Student: What is the target, and where does the binder sit?

Tutor: It is a DUF2829 domain-containing protein from Eubacteriales, possibly just one domain. The site is mostly helical, with neighbouring loops, and mixes acidic and aromatic side chains.

Student: Here is the target: MWTLSTAHISRETDKWLIGQVKEPTEGLCVYKKTGGYFVYVPDDFDYEEMNLPEDIETIIAFAIGCGVDWICLDSDGPIENGFKTYEW

And the starting nanobody, numbered sequentially: QVKLEESGGGLVQAGGSLRLSCAASGRTSILFEMGWFRQTPGKERELVAAIQLILGDTHYADSVKGRFTISRDNAKSTVYLQMNSLKPEDTAVYYCAALFGRREYKYWGPGTQVTVSS

The two are predicted to dock like this:
């Protein structure tokens, strides 16, 4: 599981993630937790077919490349070098 | 959804230098890594250099180590291959390629010819 700060997502992407919790798309599962989210991304996830926000798309693409299928977005999570941060 | 376009190939004398460019366009946020491959007639395509697009980690074939340098400009979605101390055996078609996820290099440019004369 890869944990990183919610500072790496925009307010718009946070709203998008809330929508995914309620109505998950096929192959991508989003779970709400205190202070953020868990995101499950299997190896065969076809995010090219989805309209993903750019910031979460970059995070997911990197996770897939590193062989990680669980992402934890947490308000107390670390700031990761190389990823954009948003107003927080 | 991603397109790659190489430039900067050509004819150069041995010992000379060239700089190749590969511009990526389209949905480039899905890309994990970009690299350069080369191929001579009758041989398999070989990896020359690769760069991880987030962290900047690089990898080189032993045959080019110390002579070639891969770099990136993420603002332009472009990677470069600086080729120094060129040898006749570096003559090949050079292809830009991009990897998303852990899959094979999925996206390929049309290739650019590099010819090194003795």
């Amino acid at each position: 599981m890869w944990t990183l700060s919610t500072a790496h997502i925009s307010r718009e992407t946070d709203k998008w993630l809330i929508g995914q919790v309620k109505e998950p798309t096929e192959g991508l599962c989003v779970y709400k937790k205190t202070g953020g989210y868990f995101v499950y991304v299997p190896d065969d996830f076809d995010y090219e077919e989805m309209n993903l926000p750019e910031d979460i798309e970059t995070i997911i693409a990197f996770a897939i490349g590193c062989g990680v299928d669980w992402i934890c977005l947490d308000s107390d999570g670390p700031i990761e070098n190389g990823f954009k941060t948003y107003e927080w | 959804q991603v397109k790659l376009e190489e430039s900067g190939g050509g004819l150069v004398q041995a010992g000379g230098s060239l700089r190749l460019s590969c511009a990526a366009s389209g949905r480039t946020s899905i890309l994990f890594e970009m690299g350069w491959f080369r191929q001579t007639p009758g041989k398999e395509r070989e990896l020359v250099a690769a760069i991880q697009l987030i962290l900047g980690d690089t990898h080189y074939a032993d045959s080019v180590k110390g002579r070639f340098t891969i770099s990136r400009d993420n603002a332009k979605s472009t990677v470069y291959l600086q080729m120094n101390s060129l040898k006749p055996e570096d003559t090949a078609v050079y292809y830009c390629a991009a990897l998303f996820g852990r899959r094979e290099y999925k996206y390929w440019g049309p290739g650019t010819q590099v010819t090194v004369s003795s």

Tutor: All structures and binding effects here are computed, not measured. Mutations are always in the binder.

Student: Does glutamine 52 to methionine, with glycine 101 to aspartate, gain affinity?

Tutor: No, predicted affinity falls sharply, with no reliable pose. In the starting design, Gln52 in CDR2 rests on target Phe62, and Gly101 in CDR3 grazes target Tyr47 and Ile64. Aspartate may crowd that space, though either mutation could be responsible.

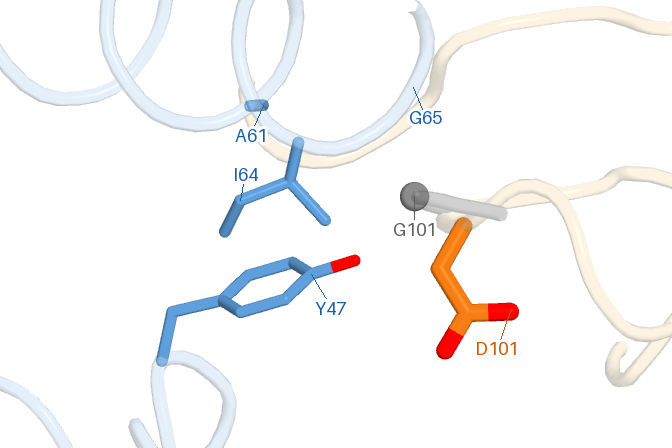
Glycine 101 to aspartate near target Tyr47 and Ile64, with the old residue gray, the new orange and the target blue. Only one of the repeated predictions is pictured each time, with dashes for its possible hydrogen bonds; the text follows the consensus of the predictions, so the two can differ.

Student: What do isoleucine 30 to lysine and phenylalanine 32 to serine do to affinity?

Tutor: They greatly reduce it in the prediction, leaving no dependable pose. In CDR1, Ile30 packs against target Tyr47, Glu48 and Glu57, while Phe32 covers target Phe62, Gly65 and Cys66. Polar replacements probably sacrifice that packing.

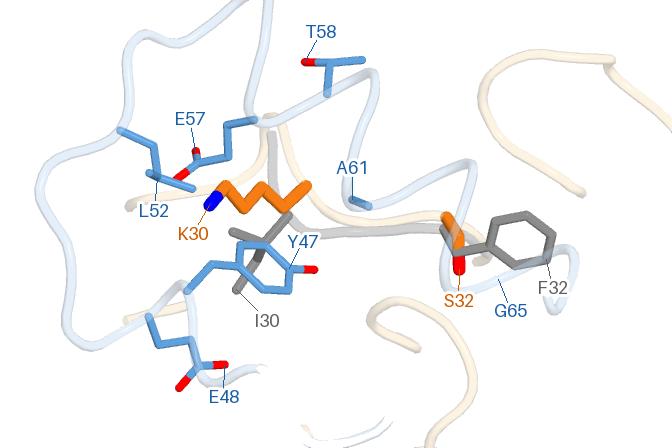
Isoleucine 30 to lysine and phenylalanine 32 to serine, overlaid on the earlier pose near target Tyr47, Glu57 and Gly65.

Student: Say what phenylalanine 100 to tyrosine and arginine 103 to glycine do to the interaction.

Tutor: Nothing notable; the modelled interaction holds, and the starting design stays. Tyr100 keeps phenylalanine's packing on target Tyr47 and Glu48, adding a hydrogen bond to Asp46 without evident benefit. Neither residue at 103 makes steady contact.

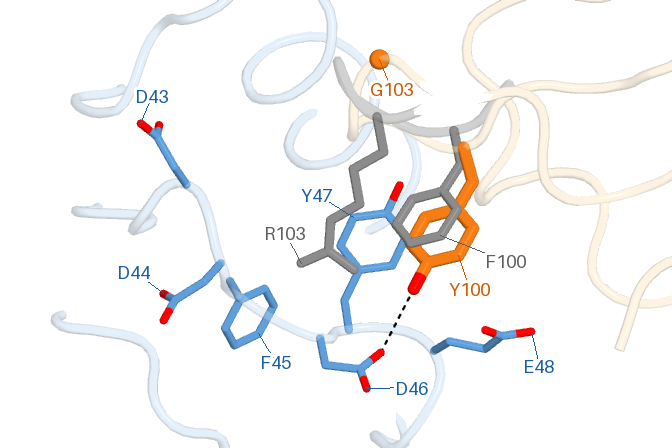
Phenylalanine 100 to tyrosine and arginine 103 to glycine, with target Asp46, Tyr47 and Glu48.

Student: Isoleucine 54 to phenylalanine, with tyrosine 107 to asparagine, would impair recognition. True?

Tutor: True, predicted recognition suffers badly, and the pose is uncertain. Ile54 nestles against target Phe62, Gly82 and Phe83, where a ring may fit poorly. Tyr107's hydrogen bond to target Glu48 is also at stake.

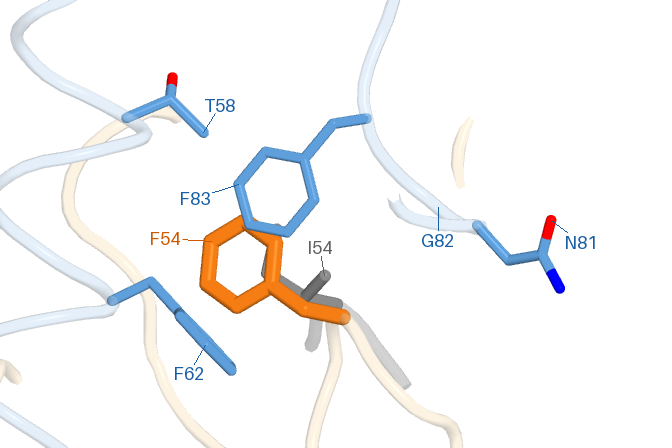
Isoleucine 54 to phenylalanine beside target Phe62, Gly82 and Phe83.

Student: Do arginine 27 to histidine and phenylalanine 32 to asparagine reduce the binder's hold?

Tutor: Yes, the predicted hold is far weaker, without a convincing pose. Arg27 forms a salt bridge with target Glu57 and hydrogen bonds to the backbone of Tyr47, Glu48 and Met50. Shorter, mostly neutral histidine is unlikely to reproduce that, and Phe32's ring goes too.

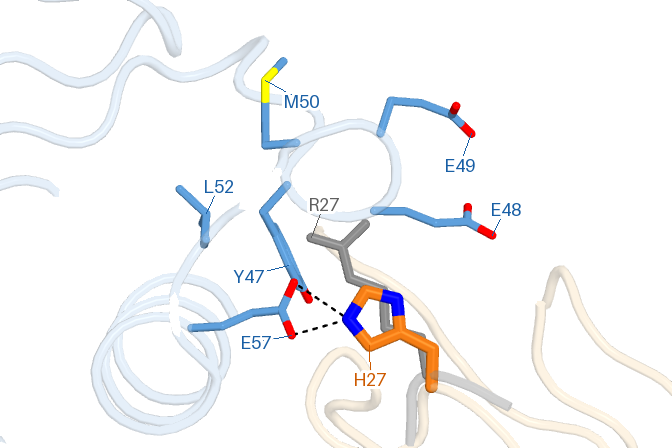
Arginine 27 to histidine near target Tyr47, Glu48, Met50 and Glu57.

Student: Is there an affinity gain from arginine 27 to leucine plus tyrosine 107 to leucine?

Tutor: No, a large predicted loss, with no settled pose. Leucine side chains can supply neither Arg27's polar network nor Tyr107's hydrogen bond.

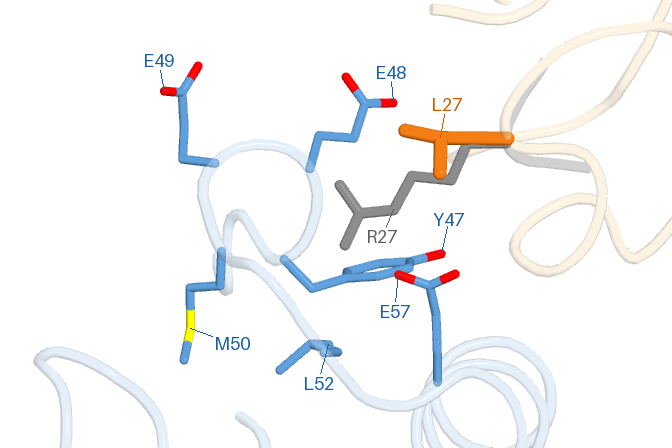
Arginine 27 to leucine, overlaid on the earlier pose near target Glu48, Met50 and Glu57.

Student: What happens to affinity with leucine 55 to valine and tyrosine 107 to phenylalanine?

Tutor: Predicted affinity barely moves, so neither is kept. Valine touches target Phe62 as leucine does. Phe107 loses the hydrogen bond to target Glu48, suggesting that bond is dispensable here.

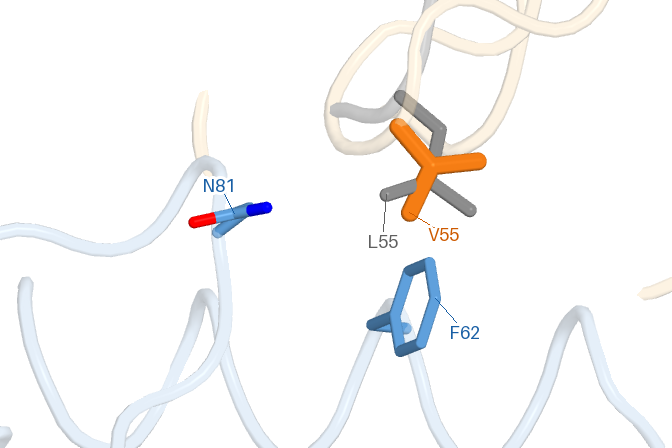
Leucine 55 to valine beside target Phe62 and Asn81.

Student: Say how isoleucine 54 to tryptophan and tyrosine 107 to arginine affect the interaction.

Tutor: They loosen it in the model. Arg107 makes a salt bridge with target Glu48, and binder residues 101 and 102 gain hydrogen bonds. But Trp54 trades target Gly82 and Phe83 for Thr58, and binder Gln52 leaves Phe62. The disturbed packing may outweigh the gains.

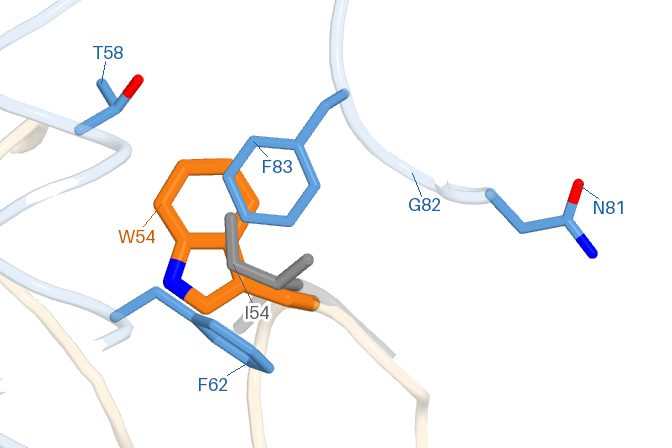
Isoleucine 54 to tryptophan near target Thr58, Phe62 and Phe83.

Student: Glutamine 52 to phenylalanine, with isoleucine 54 to tyrosine, would impair recognition. True?

Tutor: True, predicted recognition is severely impaired, and no clear pose emerges. Both original residues touch target Phe62, and two added rings may overcrowd it.

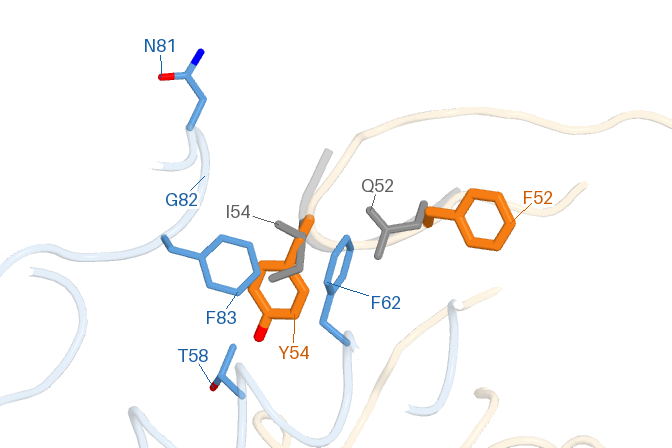
Glutamine 52 to phenylalanine and isoleucine 54 to tyrosine around target Phe62 and Phe83.

Student: Do isoleucine 30 to leucine and leucine 55 to isoleucine weaken the hold?

Tutor: No, the predicted hold becomes firmer, making this the best design so far. Leu30 retains the packing and the backbone hydrogen bond to target Tyr47, and Ile55 still meets Phe62. Binder Gly101 gains its own backbone bond to Tyr47, so the reshaped side chains may seat the loops better.

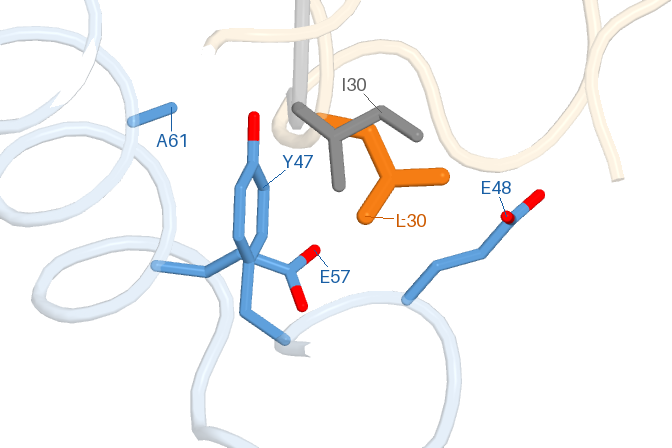
Isoleucine 30 to leucine against target Tyr47, Glu48 and Glu57.

Student: Does phenylalanine 32 to tyrosine, with tyrosine 107 to histidine, improve affinity?

Tutor: No, predicted affinity drops below the best design so far. Tyr32 keeps the same partners, but His107 loses target Glu48, and binder Phe100 slips off target Tyr47. Either mutation could cause the decline.

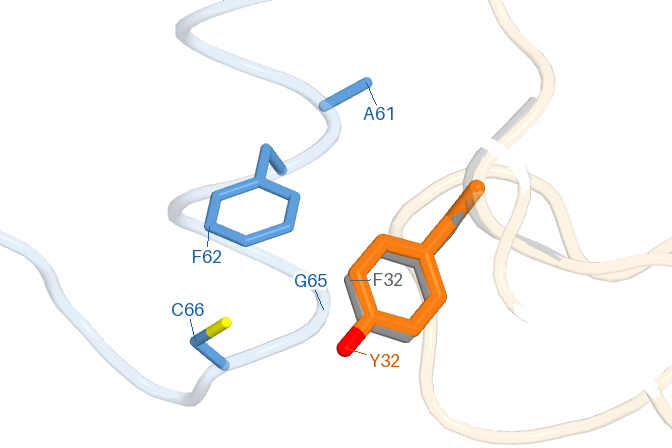
Phenylalanine 32 to tyrosine beside target Phe62, Gly65 and Cys66.

Student: What does phenylalanine 100 to serine do to affinity?

Tutor: It raises predicted affinity, and is carried forward. Packing on target Tyr47 and Glu48 gives way to a hydrogen bond with Glu48. Since tyrosine's added bond brought no evident gain, small size may matter alongside the hydroxyl.

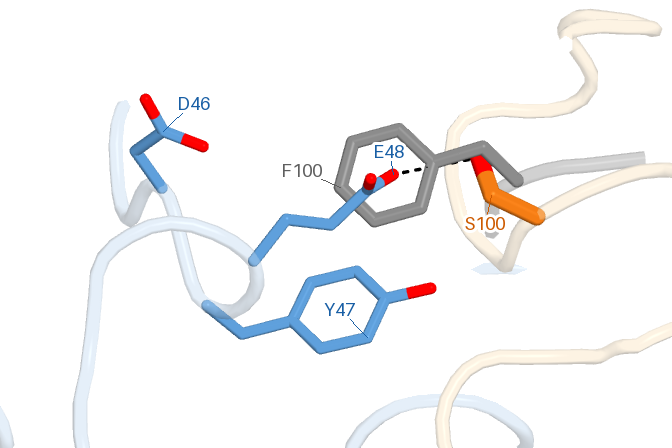
Phenylalanine 100 to serine near target Asp46, Tyr47 and Glu48.

Student: Say what isoleucine 54 to tyrosine and serine 100 to glutamate do to the interaction.

Tutor: They loosen it drastically in the prediction, leaving the pose unresolved. Glutamate puts negative charge where serine bonds to acidic target Glu48, while tyrosine may crowd Ile54's niche.

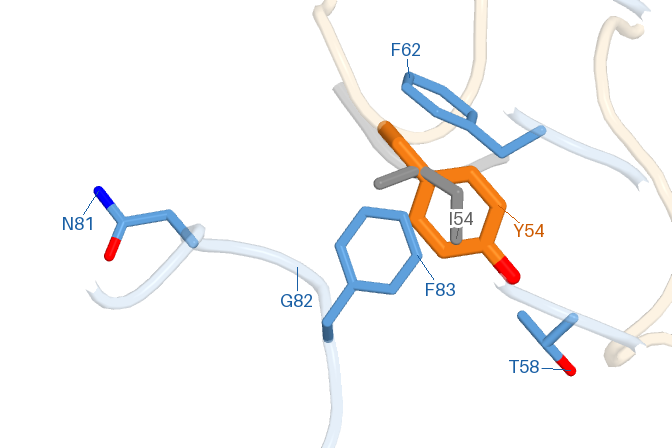
Isoleucine 54 to tyrosine near target Phe62, Gly82 and Phe83.

Student: Glutamine 52 to tyrosine, with isoleucine 54 to histidine, would impair recognition. True?

Tutor: True, predicted recognition is much poorer. Tyr52 loses target Phe62. His54 still touches Phe62 and Phe83 and hydrogen bonds to Gly82's backbone, so the contacts hardly explain so large a loss.

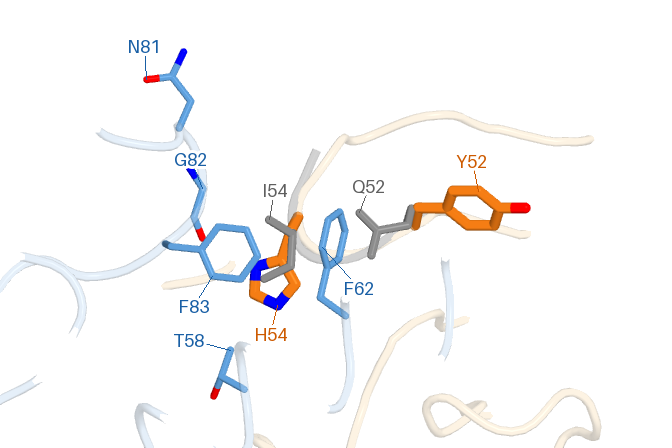
Glutamine 52 to tyrosine and isoleucine 54 to histidine near target Phe62, Gly82 and Phe83.

Student: Do isoleucine 55 to arginine and arginine 102 to leucine reduce the hold?

Tutor: No, the modelled hold strengthens, and both join the best design so far. Arg55 keeps target Phe62 and reaches Glu80 for a salt bridge. Position 102 exchanges contact with target Ile64 and hydrogen bonds to the Asp43 and Phe45 backbone for packing on Tyr47 and Glu48. Either could supply the gain.

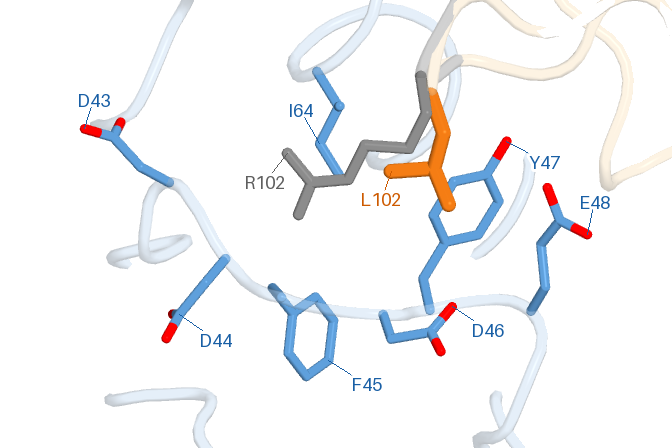
Arginine 102 to leucine near target Asp43, Phe45, Tyr47, Glu48 and Ile64.

Student: Is arginine 55 to tryptophan, with glycine 101 to arginine, a gain in affinity?

Tutor: No, predicted affinity falls steeply, with no trustworthy pose. Tryptophan cannot form the salt bridge to target Glu80, and arginine may not fit where Gly101's backbone bonds to target Tyr47.

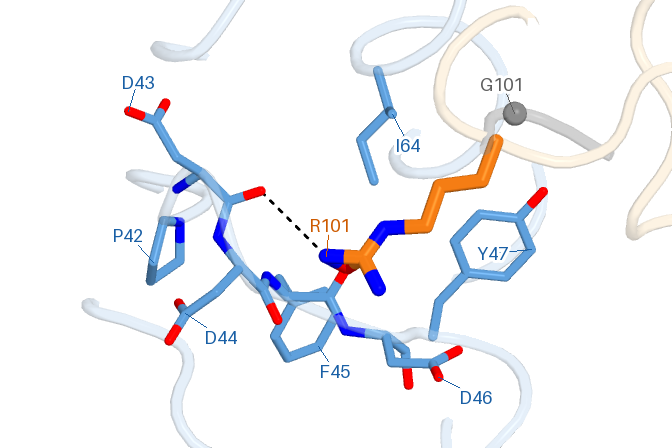
Glycine 101 to arginine near target Asp46, Tyr47 and Ile64.

Student: Which design is best overall?

Tutor: The variant carrying Leu30, Arg55, Ser100 and Leu102, predicted to bind far better than the start, with a confidently modelled interface: QVKLEESGGGLVQAGGSLRLSCAASGRTSLLFEMGWFRQTPGKERELVAAIQLIRGDTHYADSVKGRFTISRDNAKSTVYLQMNSLKPEDTAVYYCAALSGLREYKYWGPGTQVTVSS

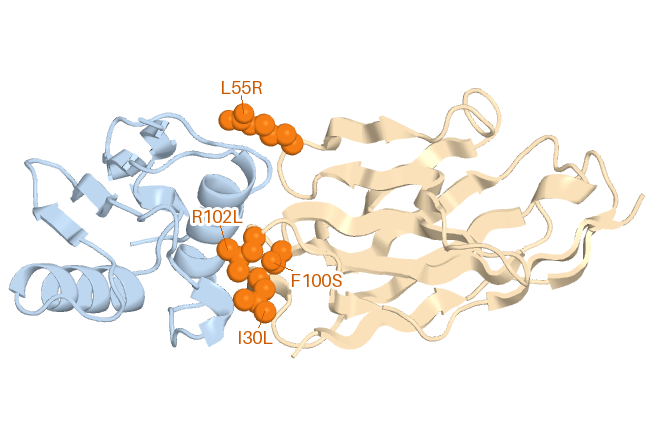
The final complex, with the target pale blue, the binder pale orange and side chains differing from the start as orange spheres.

Student: What does this target want from a binder?

Tutor: The predictions favor polar partners for its acids: binder Arg27 and Ser29 at Glu57, Arg55 at Glu80, and Ser100 and Lys106 at Glu48. They favor leucines at binder positions 30 and 102 against target Tyr47, with glycine at 101. Around target Phe62, they favor binder Phe32, Gln52 and the compact, hydrophobic Ile54. Binder position 107 appears to accept tyrosine or phenylalanine.

They disfavor rings at binder positions 52 and 54, charged residues at 101, an acid at 100, and replacing Arg27 or Phe32. Those warnings all come from paired mutations, so individual blame remains an inference.